# Fitting a minibinder to a NifU-like protein

A histidine flanked by arginines marks this site on a NifU-like protein from Komagataeibacter. Nearby lie cysteine-bearing loops and a helix with exposed hydrophobic side chains.

The target sequence: MAQDDLYRTVVLERAKTPRHAGKLDIASLHAQGVNPLCGDRVNLHAQVDIHGRIGQVRHETRGCAICAASADLMAERVMGQDTAQVKRIHAALATAVETGEAPDGLGELSVFAPLHRHRSRIRCAMLPWSALIDMLNDDKDR

The starting 74-residue minibinder: QDLRDLIKRLQKKNGPNDEPTFWAPLLYPDIRRAEADVDADADAADDDDIARRREYIAYAKQELRDFLLEELRQ

This is the structural model for those sequences.
């Protein structure tokens, strides 16, 4: 019951009233994630400093509530993090959605753990993360 | 064995605050949207892409159905 209230609060609120929706200026990095099977699409805008740390992240999502909520939670969670820290959070979230058991340190992202029973929807939660990591990897390789 | 009917039965059984009752009505409209999108694209899109999208939709429907039946058994 308490966990059910958390799911309703986090997923529905972030999907309907995202805190980090929109764009950033032209000087930010951009990436797009697409799931062609279900039609989910996320556009990401991120500030990354010369040391590789993430500033503000904004997203524009089209698709399901899970993708929108995941993108918004991601934008908040990765602030101040570098690529290695983002990859660790991504791996922990992947474990949670694959097994149903959320590792320590996920915070509100643990709300997606029940997706282990809805495996066709796991990509909805992971799509924004894949897009961000691709963005960060491409920036590093320059 | 309409998915909508199974969701209604679960809502009656468990009430609105139970975790399974929260997820099922959230997931179903997205499956319907994906299905409508495939139907709209069917004449214009690549046949292999349409086939993969229909396989995904069938899988997602069966997955949700299996989930609902399991929850109704409890």
């Amino acid at each position: 019951m308490a966990q059910d209230d958390l799911y309703r609060t986090v997923v529905l609120e972030r999907a309907k009233t995202p805190r980090h929706a929109g764009k950033l200026d032209i000087a930010s990095l951009h990436a797009q994630g697409v799931n062609p099977l279900c039609g989910d699409r996320v556009n990401l805008h991120a500030q990354v400093d010369i040391h590789g740390r993430i500033g503000q992240v904004r997203h524009e999502t089209r698709g399901c509530a899970i993708c929108a909520a995941s993108a918004d939670l991601m934008a908040e969670r990765v602030m101040g993090q570098d690529t290695a820290q983002v990859k660790r959070i991504h791996a922990a979230l992947a474990t949670a959605v694959e097994t149903g058991e959320a590792p320590d340190g996920l915070g509100e992202l643990s709300v997606f753990a029940p997706l282990h029973r809805h495996r066709s929807r796991i990509r909805c939660a992971m799509l924004p993360w894949s897009a961000l990591i691709d963005m960060l990897n491409d920036d590093k390789d320059r | 064995q309409d998915l909508r009917d199974l969701i209604k039965r679960l809502q009656k059984k468990n009430g609105p605050n139970d975790e399974p009752t929260f997820w099922a009505p959230l997931l179903y409209p997205d499956i319907r949207r994906a299905e409508a999108d495939v139907d709209a694209d069917a004449d214009a899109a690549d046949d292999d892409d349409i086939a993969r999208r229909r396989e995904y939709i069938a899988y997602a429907k069966q997955e949700l159905r299996d989930f609902l039946l399991e929850e109704l058994r409890q």

All structures and outcomes here are computed, with each effect judged by comparing predicted interfaces rather than by experiment. Every change is to the binder, and each round starts from the running best.

## Around target S120 and R121

Round 1 changes A to G at position 34 in helix 2 and A to I at position 60 in helix 3. These alanines graze target C38 and S120, respectively. Predicted binding falls sharply, and no reliable pose emerges. Glycine may loosen its helix, or branched isoleucine may crowd the interface.

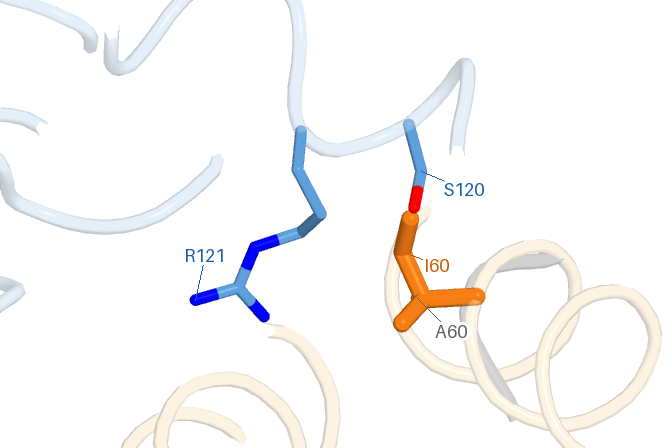
A to I at position 60 near target S120 and R121, with the old side chain gray, the new one orange and target residues blue. Only one of the repeated predictions is pictured each time, with dashes for its possible hydrogen bonds; the description keeps to bonds found in a majority of the models.

Round 2 changes I to A at position 31 and E to F at position 63. I31 brushes target R121, while E63 lies against target H118, R119 and S120, hydrogen-bonding to S120 and the backbone of the latter two. Relative to the running best, the pair seems to strongly disfavor complex formation. The model cannot place the binder with confidence. Phenylalanine cannot reproduce those hydrogen bonds, though trimming I31 may also contribute.

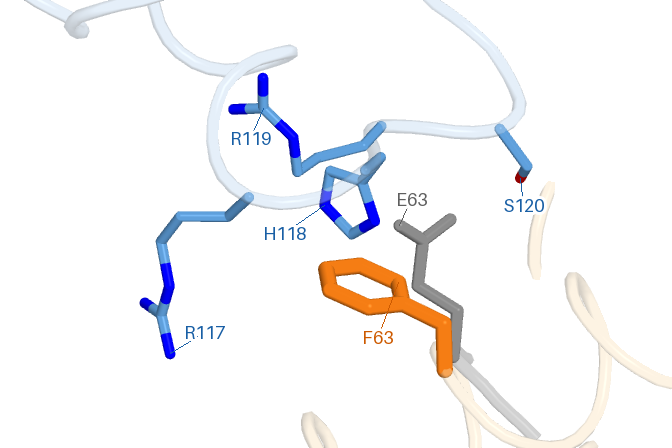
E to F at position 63, beside target R117 through S120.

Round 3 changes L to I at position 27 and E to A at position 55. L27 rests on target H118 and R121, with a backbone hydrogen bond to R121; E55 has no lasting target contact. This is likely an improvement, and both changes carry forward. I27 keeps the packing without the hydrogen bond, and A55 stays clear. Target R121 loses its salt bridge to binder D30 but gains a hydrogen bond from binder Y56, while binder E63 packs less against target S120. These trades do not clearly explain the gain.

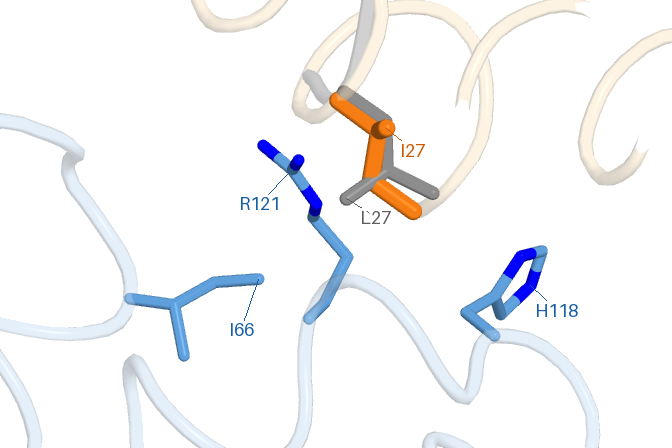
L to I at position 27, with target I66, H118 and R121.

## The rim and the histidine loop

Round 4 changes N to G at position 17 and D to N at position 39. N17, in a loop, skims target D4 and R8; D39 is off the interface. Binding is tentatively predicted to be unchanged, so the running best stands. G17 skims the same residues and N39 stays clear. A salt bridge between binder D37 and target R62 disappears at no evident cost.

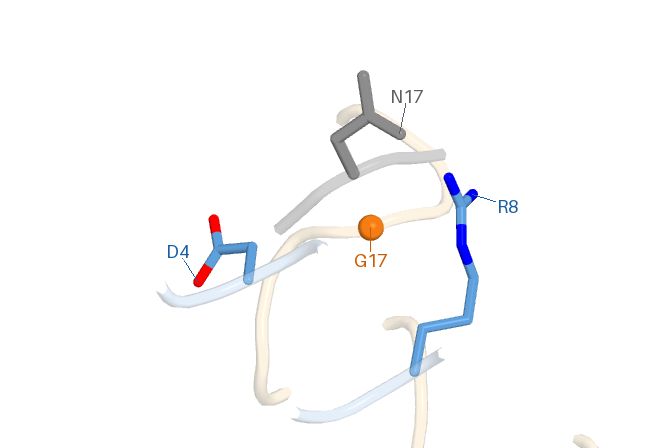
N to G at position 17, near target D4 and R8.

Round 5 changes L to A at position 26 and F to Y at position 67. L26 sits on target A65, and F67 on target R117 and H118. Compared with the running best, the model finds complex formation much less favorable and offers no trustworthy pose. Lost hydrophobic cover over A65 or an awkward new hydroxyl could be responsible.

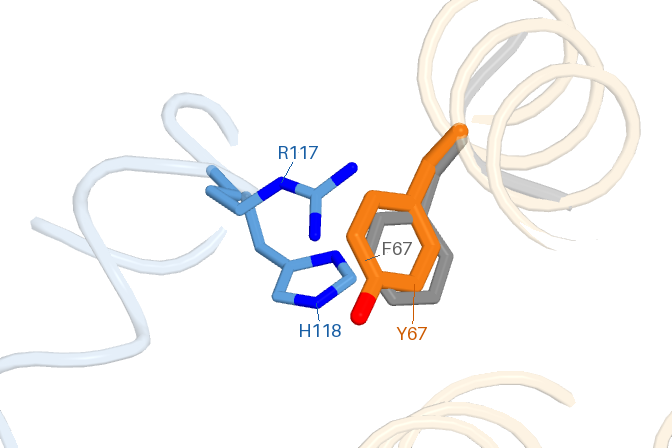
F to Y at position 67, beside target R117 and H118.

Round 6 changes I to F at position 27 and R to K at position 53. I27 contacts target H118 and R121, and R53 leans on target L37. The pair is likely a major setback. Yet F27 adds target I66 and L115 and regains the backbone hydrogen bond, while K53 still reaches L37. Binder D30 recovers its salt bridge to target R121, as the Y56 hydrogen bond and D37 salt bridge vanish. The ring may displace its neighbors, but the contacts hardly account for so large a loss.

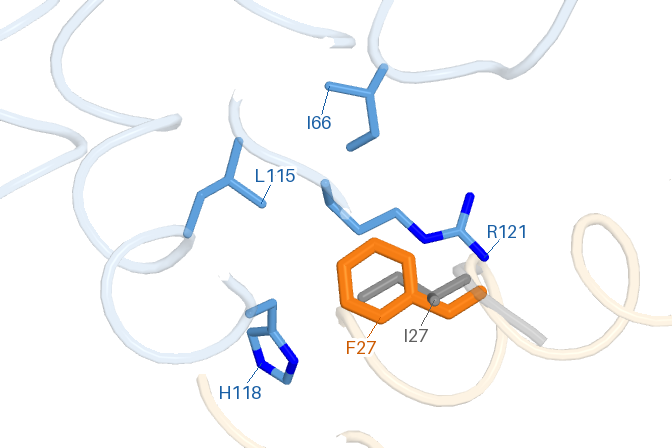
I to F at position 27, among target I66, L115, H118 and R121.

Round 7 changes E to S at position 63 and F to E at position 67. The old residues together cover target R117 through S120. Computed binding is greatly reduced, with no dependable pose. Serine is probably too short to replace the glutamate's hydrogen bonds, and glutamate at 67 gives up aromatic packing, whatever its attraction to arginine.

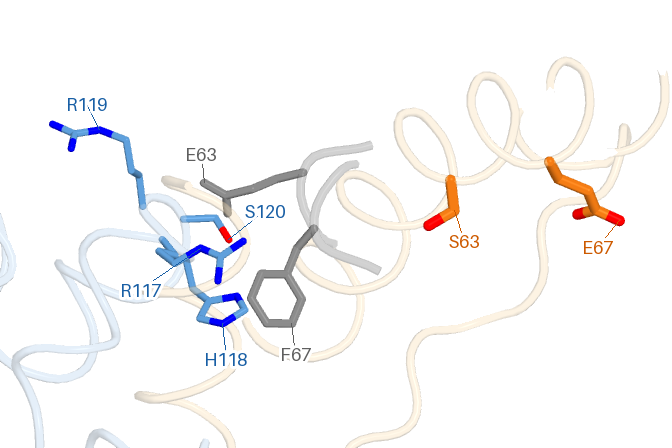
E to S at position 63 and F to E at position 67, facing target R117 through S120.

## The hydrophobic patches

Round 8 changes F to H at position 22 and E to D at position 71. F22 nestles against target R8, V11 and L12, and E71 forms a salt bridge with target R117. Against the running best, these changes seem to weigh heavily against complex formation. H22 only grazes R8, and D71 loses its partner. Binder W23 and L26 pick up target V11, but binder E19 leaves target P114. Histidine is plausibly too polar for this patch, and aspartate too short for the bridge.

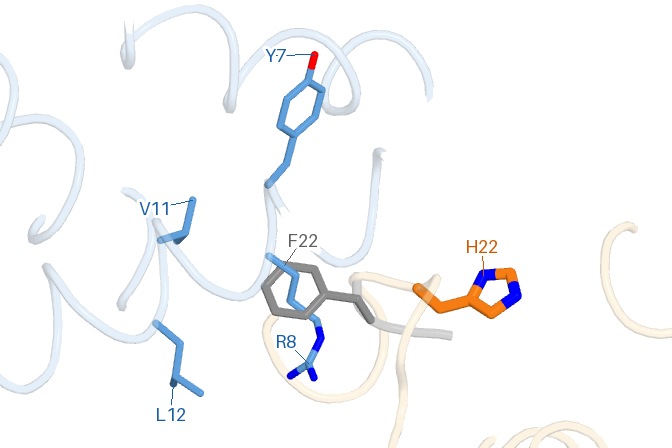
F to H at position 22, against target Y7, R8, V11 and L12.

Round 9 changes P to R at position 29 and Y to F at position 56. P29 makes no persistent target contact. Y56 packs against target L37, C38 and S120, hydrogen-bonding to R121 and the S120 backbone. The model calls this an improvement, and both changes are kept. R29 stays off the target, and F56 retains only the packing on L37 and S120. Binder W23 gains target V11, while binder D18 approaches the like-charged target D4. The hydroxyl appears dispensable, and removing proline may steady helix 2, but neither change is tested alone.

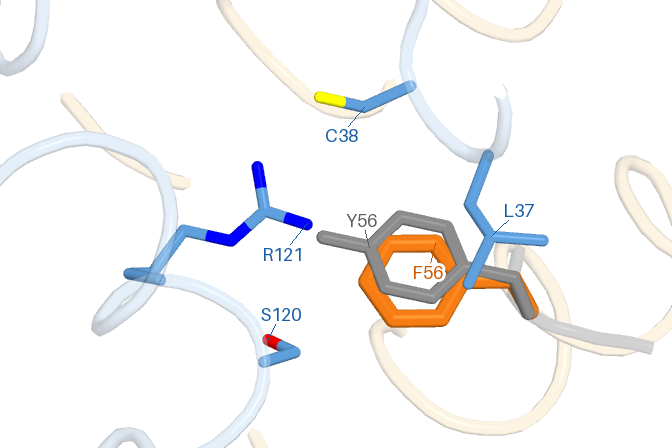
Y to F at position 56, with target L37, C38, S120 and R121.

## The edges of the interface

Round 10 changes I to L at position 31 and L to V at position 68. I31 has only glancing contact with target R121, and L68 no stable target contact. Predicted binding drops steeply, and the pose becomes uncertain. Such sparse contacts do not explain this; either residue may support the binder's own fold.

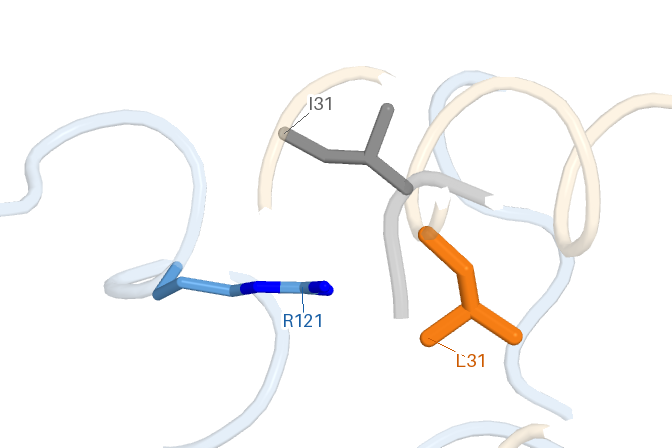
I to L at position 31, near target R121.

Round 11 changes N to G at position 17 and I to L at position 31. N17 now rests on target D4, while I31 brushes target R121. Relative to the running best, complex formation seems strongly disfavored, with no convincing pose. Since round 4 tolerated G17, suspicion falls on position 31, where isoleucine's particular shape may matter.

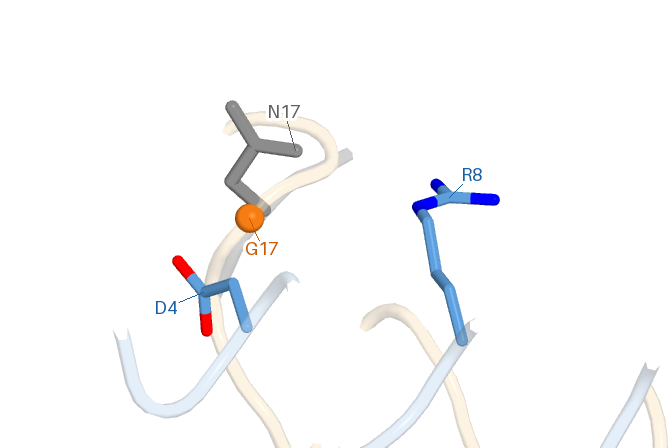
N to G at position 17, beside target D4 and R8.

Round 12 changes N to G at position 17 and A to R at position 51. N17 contacts target D4; A51 is away from the target. This is likely a wash, and neither is kept. G17 lightly touches target D4 and R8, and R51 finds no partner. That strengthens the case against L31 in round 11.

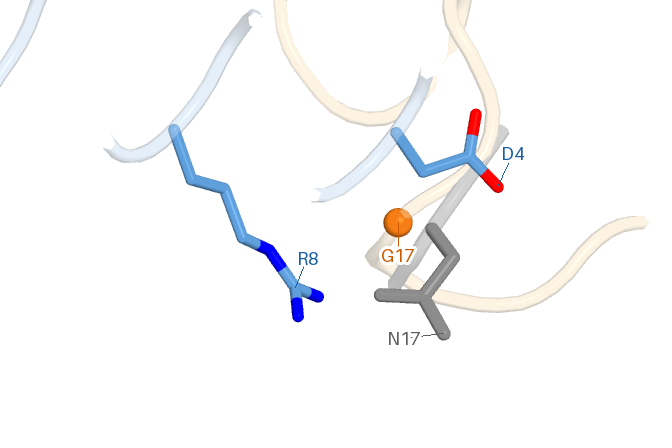
N to G at position 17, with target D4 and R8.

Round 13 changes N to G at position 17 and D to S at position 18. N17 lies on target D4, with D18's negative charge close by. Modelled binding appears unchanged, and the running best stays. G17 grazes target R8, S18 makes no lasting contact, and binder P16 loses its backbone hydrogen bond to R8. Relief of repulsion may offset the lost contacts, or this loop may simply contribute little.

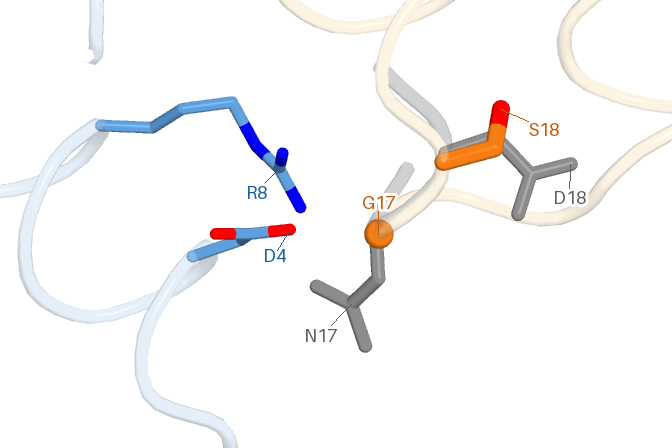
N to G at position 17 and D to S at position 18, near target D4 and R8.

Round 14 changes D to R at position 37 and A to E at position 44, neither of which consistently touches the target in the running best. The pair seems to leave predicted complex formation unaffected and is not kept. R37 packs against target R62 despite their shared charge, E44 stays clear, and binder E70 gains a salt bridge to target R117. Solvent may soften these peripheral charge effects.

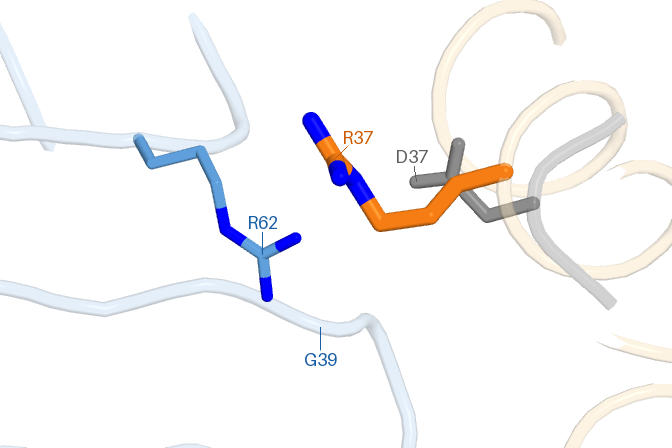
D to R at position 37, near target G39 and R62.

## Across the binding face

Round 15 changes F to M at position 22 and R to Q at position 53. F22 covers target Y7, R8, V11 and L12, and R53 meets target L37. This is likely a severe setback, and the model settles on no pose. Methionine is hydrophobic, so together with round 8 this hints that a broad, nonpolar ring matters, although Q53 may share the blame.

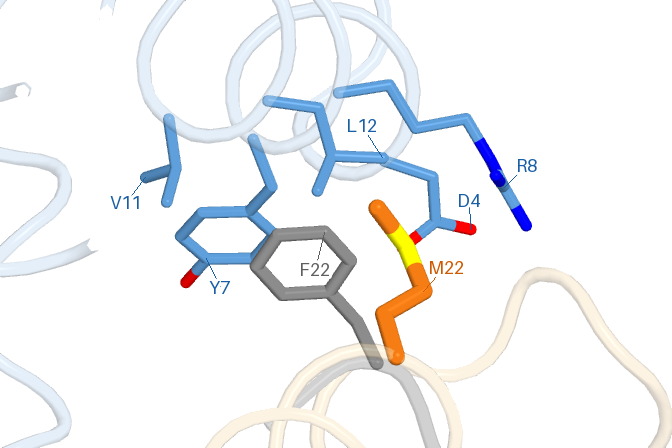
F to M at position 22, with target D4, Y7, R8, V11 and L12.

Round 16 changes D to F at position 30 and F to V at position 67. D30 abuts target C64, and F67 lies on target R117 and H118. Binding is predicted to weaken greatly, without a credible pose. A ring may crowd the cysteine loop, while valine may leave the histidine uncovered.

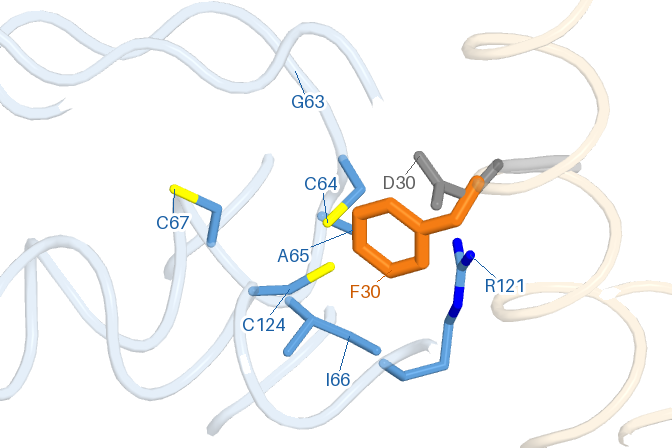
D to F at position 30, near target G63 through C67, R121 and C124.

Round 17 changes R to G at position 53 and F to Y at position 67. R53 leans on target L37, and F67 on target R117 and H118. Relative to the running best, the pair seems to disfavor complex formation, plainly but less drastically. G53 scarcely reaches L37, while Y67 keeps both partners. Binder E19 leaves target Y7, and D18 moves away from target D4. Glycine may cost packing and helix stability. Since tyrosine can fit here, A26 becomes the likelier culprit in round 5.

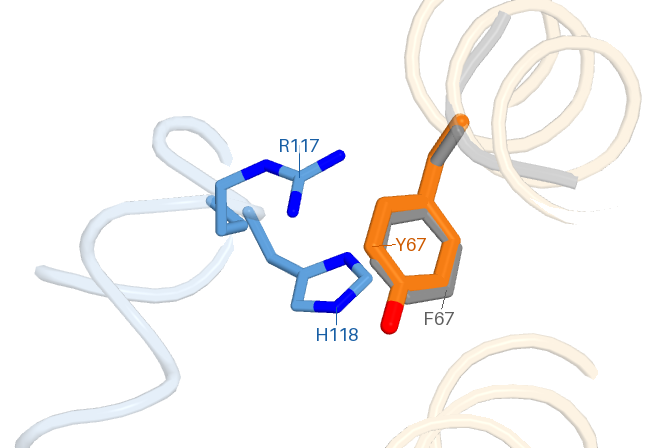
F to Y at position 67, against target R117 and H118.

## What this target wants

The best design comes from round 9 and carries I27, R29, A55 and F56. It is predicted to bind far better than the start, with a confidently modelled interface.

Its sequence: QDLRDLIKRLQKKNGPNDEPTFWAPLIYRDIRRAEADVDADADAADDDDIARRRAFIAYAKQELRDFLLEELRQ

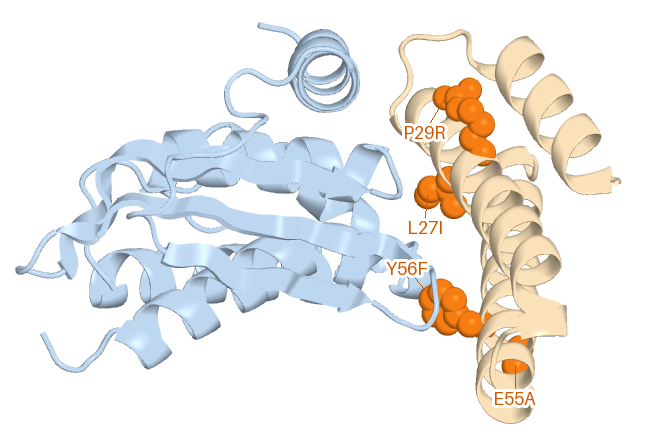
The final complex, with the target pale blue, the binder pale orange and side chains that differ from the start as orange spheres.

The predictions favor a hydrophobic face on binder helix 2: F22 over target Y7, R8, V11 and L12, W23 reaching target I66, F112, P114 and L115, L26 on target A65, and I27 against target H118 and R121. Small, polar D30 sits beside target C64, and I31 seems worth preserving despite its slight contact.

On helix 3, they favor long R53 and aromatic F56 against target L37, E63 hydrogen-bonding to target R119 and S120, an aromatic ring at 67 on target R117 and H118, and E71 long enough to reach R117.

Binder positions 17, 18, 37, 39, 44 and 51 appear tolerant. The predictions argue against shrinking the main packing residues, replacing E63, adding bulk at 27, 30 or 60, and putting glycine in the helices. Because the changes came in pairs, each of these preferences remains an inference.